Our target is the minor curlin subunit from Pseudomonas.

Target sequence: MSRWRGMCGALALALGGIDAGAADLLDNADLASGSELARTAAASTARIQQIGLANRAAIGQTGERLVALIRQTGAAQEAAIAQDGSELSAQIIQTGYANRARIDQQGNDNQAVIRQLGAYNDARIEQVGDGFKSSITQFGNHQNMQVRQYR

Starting binder sequence: GIEIKVGVDLVEVELIIPADRVLRAEVTLEEEKDKDGNTVFIVTLIIESIFINEGGEEEYNIVKLVIEEKDKKITEKLYNKLQKEVDKLN

Predicted structure:
């Protein structure tokens, strides 16, 4: 059974009826109890996993029930996620060299995913409003793609 | 190479792909229901290509874009514009 932790006030927990969000870096262990608090904590997650050299990642979150995941394997890659609102989900997965990805989400109920495998690929998703979903997958080199969705 | 830049009302898509040969270029439009029973429209663009680098070697490139949108008219216009770009590649 998976455990959930939130970045803002997150926690790391046993399964005994309490779930936790992203406890990784934040520790934040916080652990709420009761379904109300656990739902809030479980809904906010920020995780960064980096394997290799000189990878850079940043996550900024403001609001509730936010999920942001960055995974970088390789070297010299850059990833950023910025979320402001509620019920937002963003994921960046990069494997290779010098890939760059950014997801910006403002509003509610938006989902974005960027996957890059190769070198020197560049991708950006910007969503402003509610109910947007998009994903970009790049396999290869030197591919550039941007998507913007507003209201 | 391949350059596509389309805009429809509140949706903008831009891509630039190095390519010497296009292996596959497709765009599809599908209707689905979300969990609340509302109709949503999904546009999927896939482009597979080969680029010959400075060393004469073939590099294989794939890009896939998926956009889900609730506004039928915006989605249909986006699909039509992308389809025109795809037709140019064949």
């Amino acid at each position: 059974m998976s455990r959930w932790r939130g970045m803002c006030g997150a926690l790391a927990l046993a399964l005994g009826g309490i779930d936790a969000g992203a406890a990784d870096l934040l520790d934040n262990a916080d652990l709420a109890s009761g379904s109300e608090l656990a739902r809030t904590a479980a809904a906010s997650t920020a995780r960064i996993q980096q394997i290799g050299l000189a990878n850079r990642a940043a996550i900024g979150q403001t609001g509730e029930r936010l999920v942001a995941l960055i995974r970088q394997t390789g070297a010299a890659q850059e990833a950023a996620i910025a979320q402001d609102g509620s019920e937002l989900s963003a994921q960046i997965i990069q494997t290779g060299y010098a890939n760059r990805a950014r997801i910006d989400q403002q509003g509610n109920d938006n989902q974005a995913v960027i996957r890059q495998l190769g070198a020197y690929n560049d991708a950006r998703i910007e969503q402003v409003g509610d109910g947007f979903k998009s994903s970009i997958t790049q396999f290869g080199n030197h591919q550039n793609m941007q998507v913007r969705q507003y209201r | 190479g391949i350059e596509i830049k389309v805009g429809v009302d509140l949706v903008e898509v831009e891509l630039i792909i190095p390519a010497d040969r296009v292996l596959r270029a497709e765009v599809t439009l599908e209707e689905e229901k979300d969990k609340d029973g509302n109709t949503v429209f999904i546009v999927t663009l896939i482009i597979e290509s080969i680029f010959i680098n400075e060393g004469g070697e073939e590099e294989y490139n794939i890009v896939k874009l998926v956009i889900e949108e609730k506004d039928k008219k915006i989605t249909e216009k986006l699909y039509n514009k992308l389809q025109k770009e795809v037709d140019k590649l064949n």

All the structures here are computed, and each outcome comes from comparing predicted interfaces, so nothing has been measured.

We begin with L10R and E14H, and the variant is predicted to bind about as well as the starting binder. Like the leucine, Arg10 lies against the target's Tyr150 and Arg151, though it brings a positive charge close to that arginine. His14 keeps the backbone hydrogen bond to the target's Gln146. The starting binder remains the parent, meaning the best design so far, on which each new variant is built.

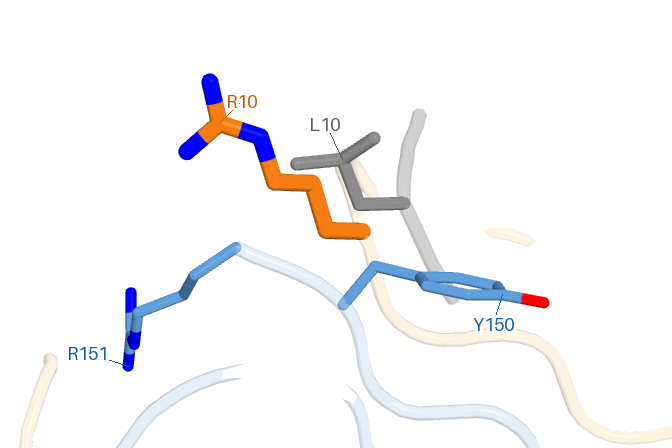
L10R is shown beside the target's Tyr150 and Arg151, with the old side chain in gray, the new one in orange and target residues in blue. Here and below, any dashes link polar atoms that lie close in one sampled model; the discussion ignores those that don't recur across predictions.

With E68N, the modelled interaction gets weaker. Both glutamate and asparagine rest against the target's Lys133 and share a backbone hydrogen bond with it, so the contacts alone don't explain this. A plausible cause is the loss of a negative charge near the lysine. We keep Glu68.

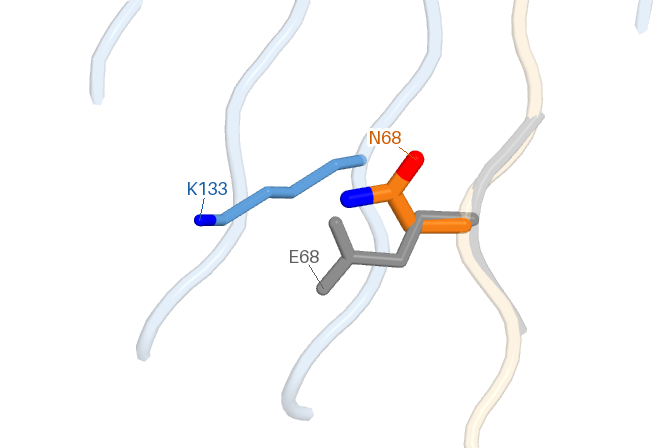
E68N is shown with the target's Lys133.

Next comes I16S, which is predicted to boost binding. Position 16, in the binder's second strand, pairs backbone to backbone with the target's Asn144 before and after. A small polar side chain may suit that polar neighbor better than a hydrophobic one, although no new contact confirms it. This variant becomes the parent.

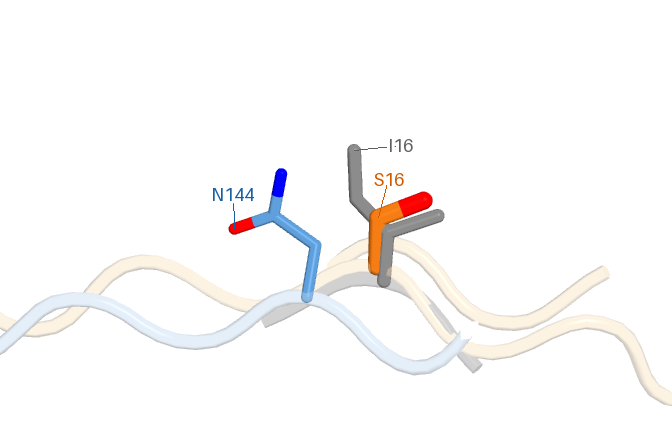
Here is I16S next to the target's Asn144.

K64R leaves predicted binding essentially unchanged. This residue, in the binder's fifth strand, holds the target's Thr137 through the backbone, and exchanging one long, positive side chain for another preserves that bond. Lys64 stays.

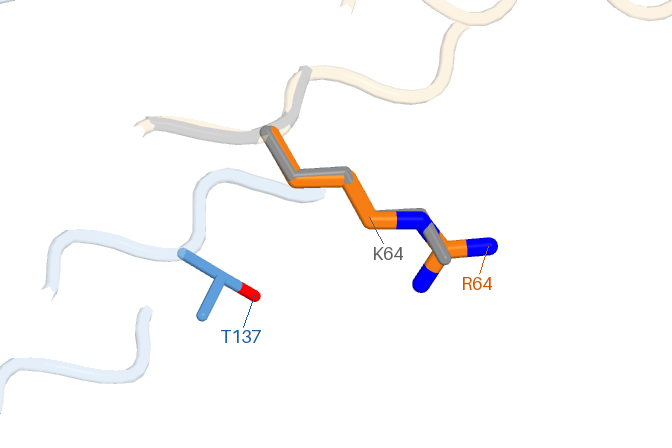
K64R appears alongside the target's Thr137.

Now we combine V11I and I62K, and the variant is expected to be a stronger binder. Valine and isoleucine at position 11 both just graze the target's Arg148 and Gln149. Lys62 keeps the backbone pairing with the target's Phe139, but gives up the isoleucine's packing against it and a hydrogen bond to the target's Gln143. Those losses hardly explain a gain, and we can't say which mutation is responsible. Both go into the new parent.

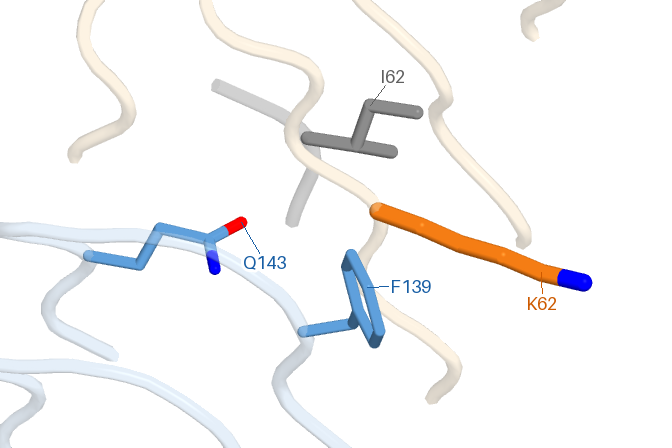
This view shows I62K with the target's Phe139 and Gln143.

For E69S, the predicted effect is negative. In the parent, Glu69 reaches from the fifth strand to form a salt bridge with the target's Arg151. Serine is short and neutral, and makes no lasting contact. The binder's Ile17 now meets the target's Gln143, but that apparently doesn't make up for the loss, so we retain Glu69.

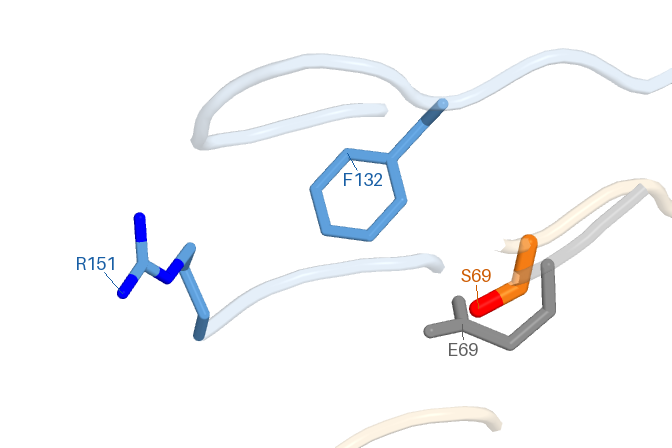
E69S is drawn with the target's Phe132 and Arg151.

With L10G and L65G together, the variant is predicted to bind far worse. The parent's Leu10 sits in a loop against the target's Tyr150 and Arg151, while its Leu65, in the fifth strand, covers the target's hydrophobic Met145 and Val147. The variant can't be placed reliably on the target, so we have no new contacts to read. Glycine removes a side chain and loosens the backbone, which strands tolerate poorly, but this pair alone can't tell us which mutation matters. The parent stands.

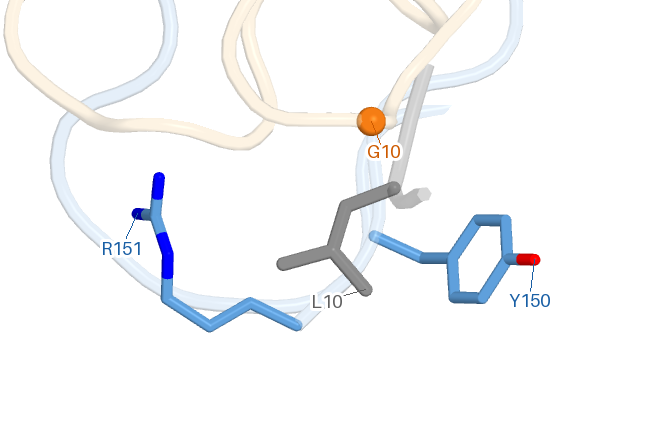
L10G is shown near the target's Tyr150 and Arg151, with the variant laid onto the parent's pose.

K62F makes little difference to the modelled interaction. Phenylalanine keeps the backbone pairing with the target's Phe139, and restores both the packing against it and the hydrogen bond to the target's Gln143, which the binder's Ile17 now touches too. So added contact need not mean better predicted binding, and we continue with Lys62.

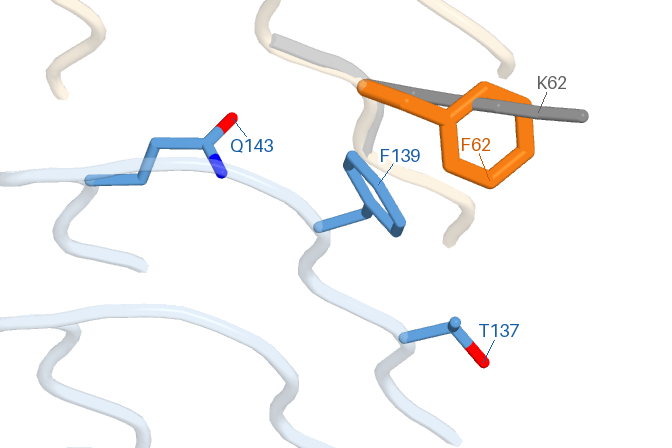
Here is K62F among the target's Thr137, Phe139 and Gln143.

The predicted effect of S16T is neutral. Threonine makes the same backbone bond to the target's Asn144 and, like serine, offers a small side chain with a hydroxyl. Since it is branched like the original isoleucine, polarity may matter more here than branching. Ser16 remains.

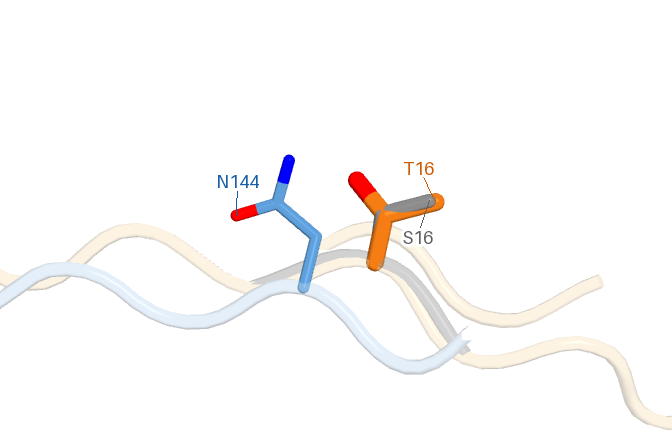
S16T appears beside the target's Asn144.

With E12Y, the variant is expected to bind much as the parent does. Glu12, in the binder's second strand, forms a salt bridge and a backbone hydrogen bond with the target's Arg148. Tyrosine keeps the backbone bond and lies against the target's Gln146 and Arg148, so its broad surface may compensate for the missing charge. We stay with Glu12.

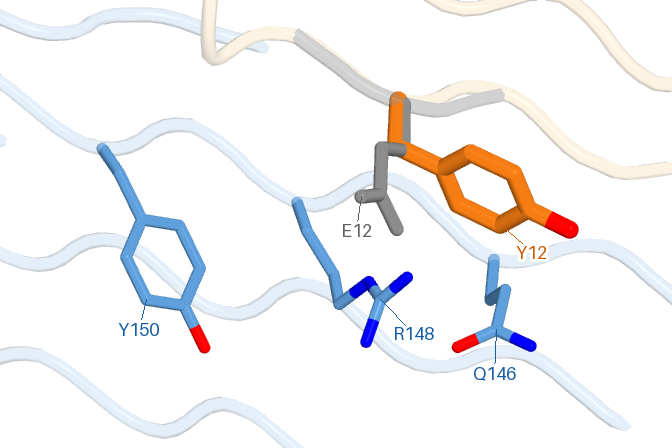
E12Y is shown with the target's Gln146, Arg148 and Tyr150.

Pair I11V with E69K, and the modelled interaction gets much weaker. The binder's position 11 still only brushes the target's Arg148 and Gln149. At position 69, the salt bridge to the target's Arg151 disappears, and lysine makes just a glancing contact with the target's Phe132. Reversing the charge near an arginine is the likelier cause, but the valine may contribute. Neither mutation is kept.

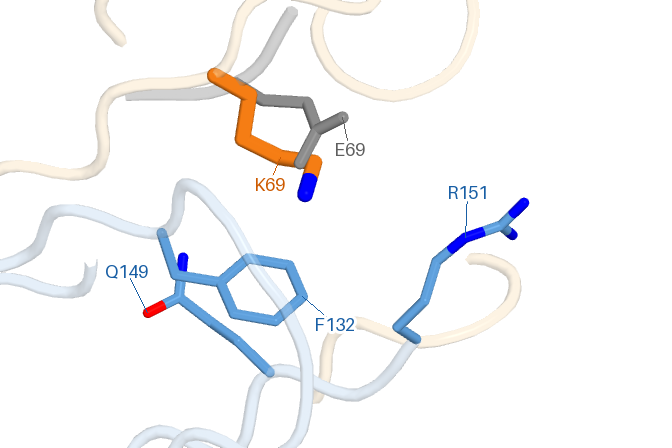
This view shows E69K with the target's Phe132, Gln149 and Arg151.

At the same position, E69Y is predicted to leave binding about level. Tyrosine also gives up the salt bridge, but it settles against the target's Phe132. Elsewhere, the binder's Leu10, Ile11 and Val63 gain contacts with the target's Phe132, Gln149 and Gln143, respectively. It seems that aromatic packing can stand in for the charge pair, where serine offers no substitute. The parent keeps Glu69.

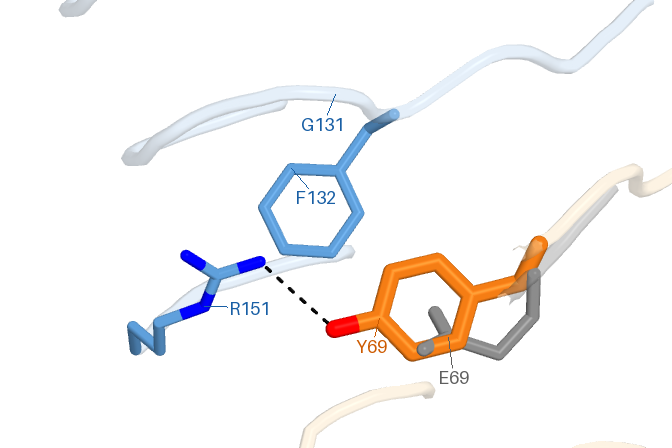
E69Y is drawn with the target's Gly131, Phe132 and Arg151.

L15Q is predicted to diminish binding. Leu15, in the binder's second strand, leans on the target's Met145. Glutamine still reaches it, but a polar amide is probably a poorer partner for that hydrophobic side chain. The binder's Pro18 also loses its contact with the target's Gln143. We keep the leucine.

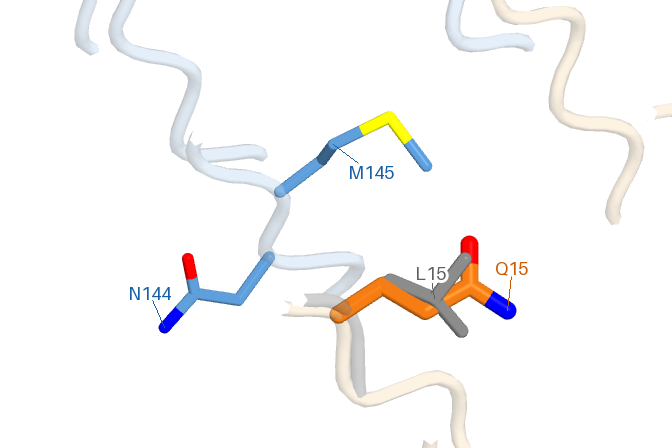
Here is L15Q beside the target's Asn144 and Met145.

With K35W, the modelled interaction holds steady. Position 35 lies in a binder loop, and neither lysine nor tryptophan engages the target consistently, which probably explains why such a big chemical change matters so little. Lys35 stays.

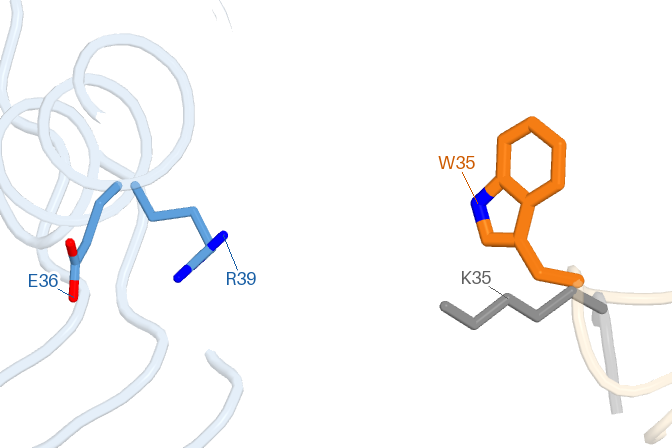
K35W is shown with the target's Glu36 and Arg39.

The E68D variant is predicted to bind about as well as the parent. In this parent, Glu68 has a salt bridge to the target's Lys133, along with the packing and backbone bond, and the shorter aspartate preserves them all. Set beside the earlier asparagine result, this suggests that charge matters more here than length. We carry on with Glu68.

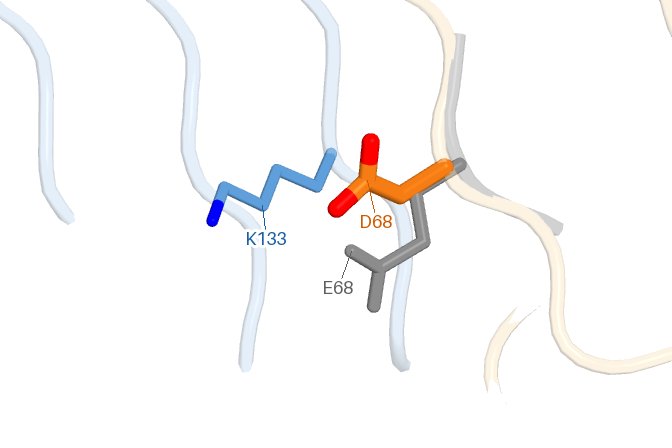
E68D appears next to the target's Lys133.

Taking E14L and L65T together, the variant is expected to be a much weaker binder. The parent's Glu14 has a hydrogen bond to the target's Gln146 in addition to their backbone pairing, and leucine's side chain can't form one. Threonine at position 65 offers the target's Met145 and Val147 a smaller, more polar partner. No dependable arrangement of the complex emerges, so these explanations are inferences, and either mutation could contribute. We drop both.

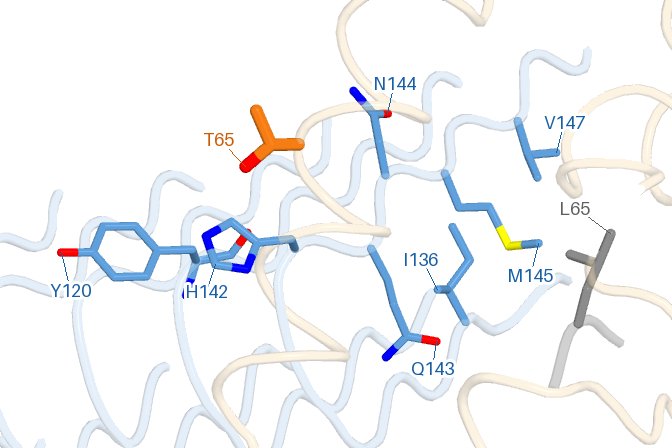
L65T is shown with the variant laid onto the parent's pose, amid target residues including Ile136, Met145 and Val147.

Now take L10G by itself, which is predicted to boost binding. Glycine keeps the backbone hydrogen bond to the target's Tyr150 while shedding the leucine's packing against that residue and the target's Arg151. The contacts don't explain the gain, but perhaps a flexible loop fits more easily here than one carrying a bulky leucine or arginine. This result also points to L65G as the likely source of harm when the two glycines come together. The variant becomes the parent.

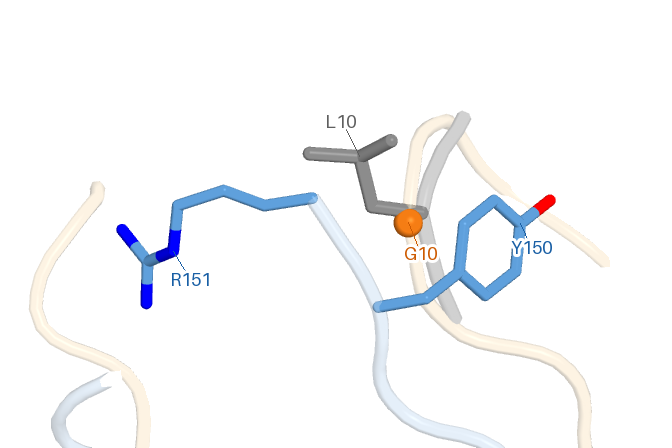
L10G is drawn with the target's Tyr150 and Arg151.

That makes the best design overall the one carrying L10G, V11I, I16S and I62K. It is predicted to bind far better than the starting binder, and its interface is modelled with confidence.

Final binder sequence: GIEIKVGVDGIEVELSIPADRVLRAEVTLEEEKDKDGNTVFIVTLIIESIFINEGGEEEYNKVKLVIEEKDKKITEKLYNKLQKEVDKLN

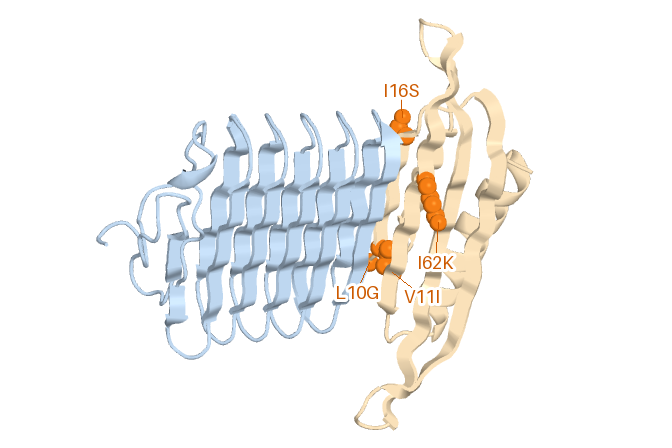
The whole final complex is shown with the target in pale blue, the binder in pale orange and the side chains that differ from the start as orange spheres.

So what does this target want from a binder? The predictions favor two strands that pair with it through the backbone. Binder positions 10, 12, 14 and 16 run along the target's Tyr150, Arg148, Gln146 and Asn144, while positions 62, 64, 66 and 68 follow its Phe139, Thr137, Ser135 and Lys133. Within that frame, they favor hydrophobic side chains at binder positions 15 and 65, where leucines cover the patch formed by the target's Met145 and Val147. The evidence is direct for Leu15 and comes from paired mutations for Leu65.

Around this patch, the predictions favor acidic binder residues facing the target's positive charges. Position 68 takes glutamate or aspartate. At positions 12 and 69, glutamate and tyrosine do about equally well, though the Glu69 salt bridge is not among the final design's contacts. The models also prefer glycine at position 10 and a small hydroxyl-bearing side chain at 16, while Ile11 and Lys62 are supported only as a pair, with phenylalanine comparable at 62. They disfavor a polar replacement for Leu15, a neutral amide at 68 and serine at 69. Probably also best avoided are a positive charge at 69 and, above all, a small or polar residue in place of Leu65.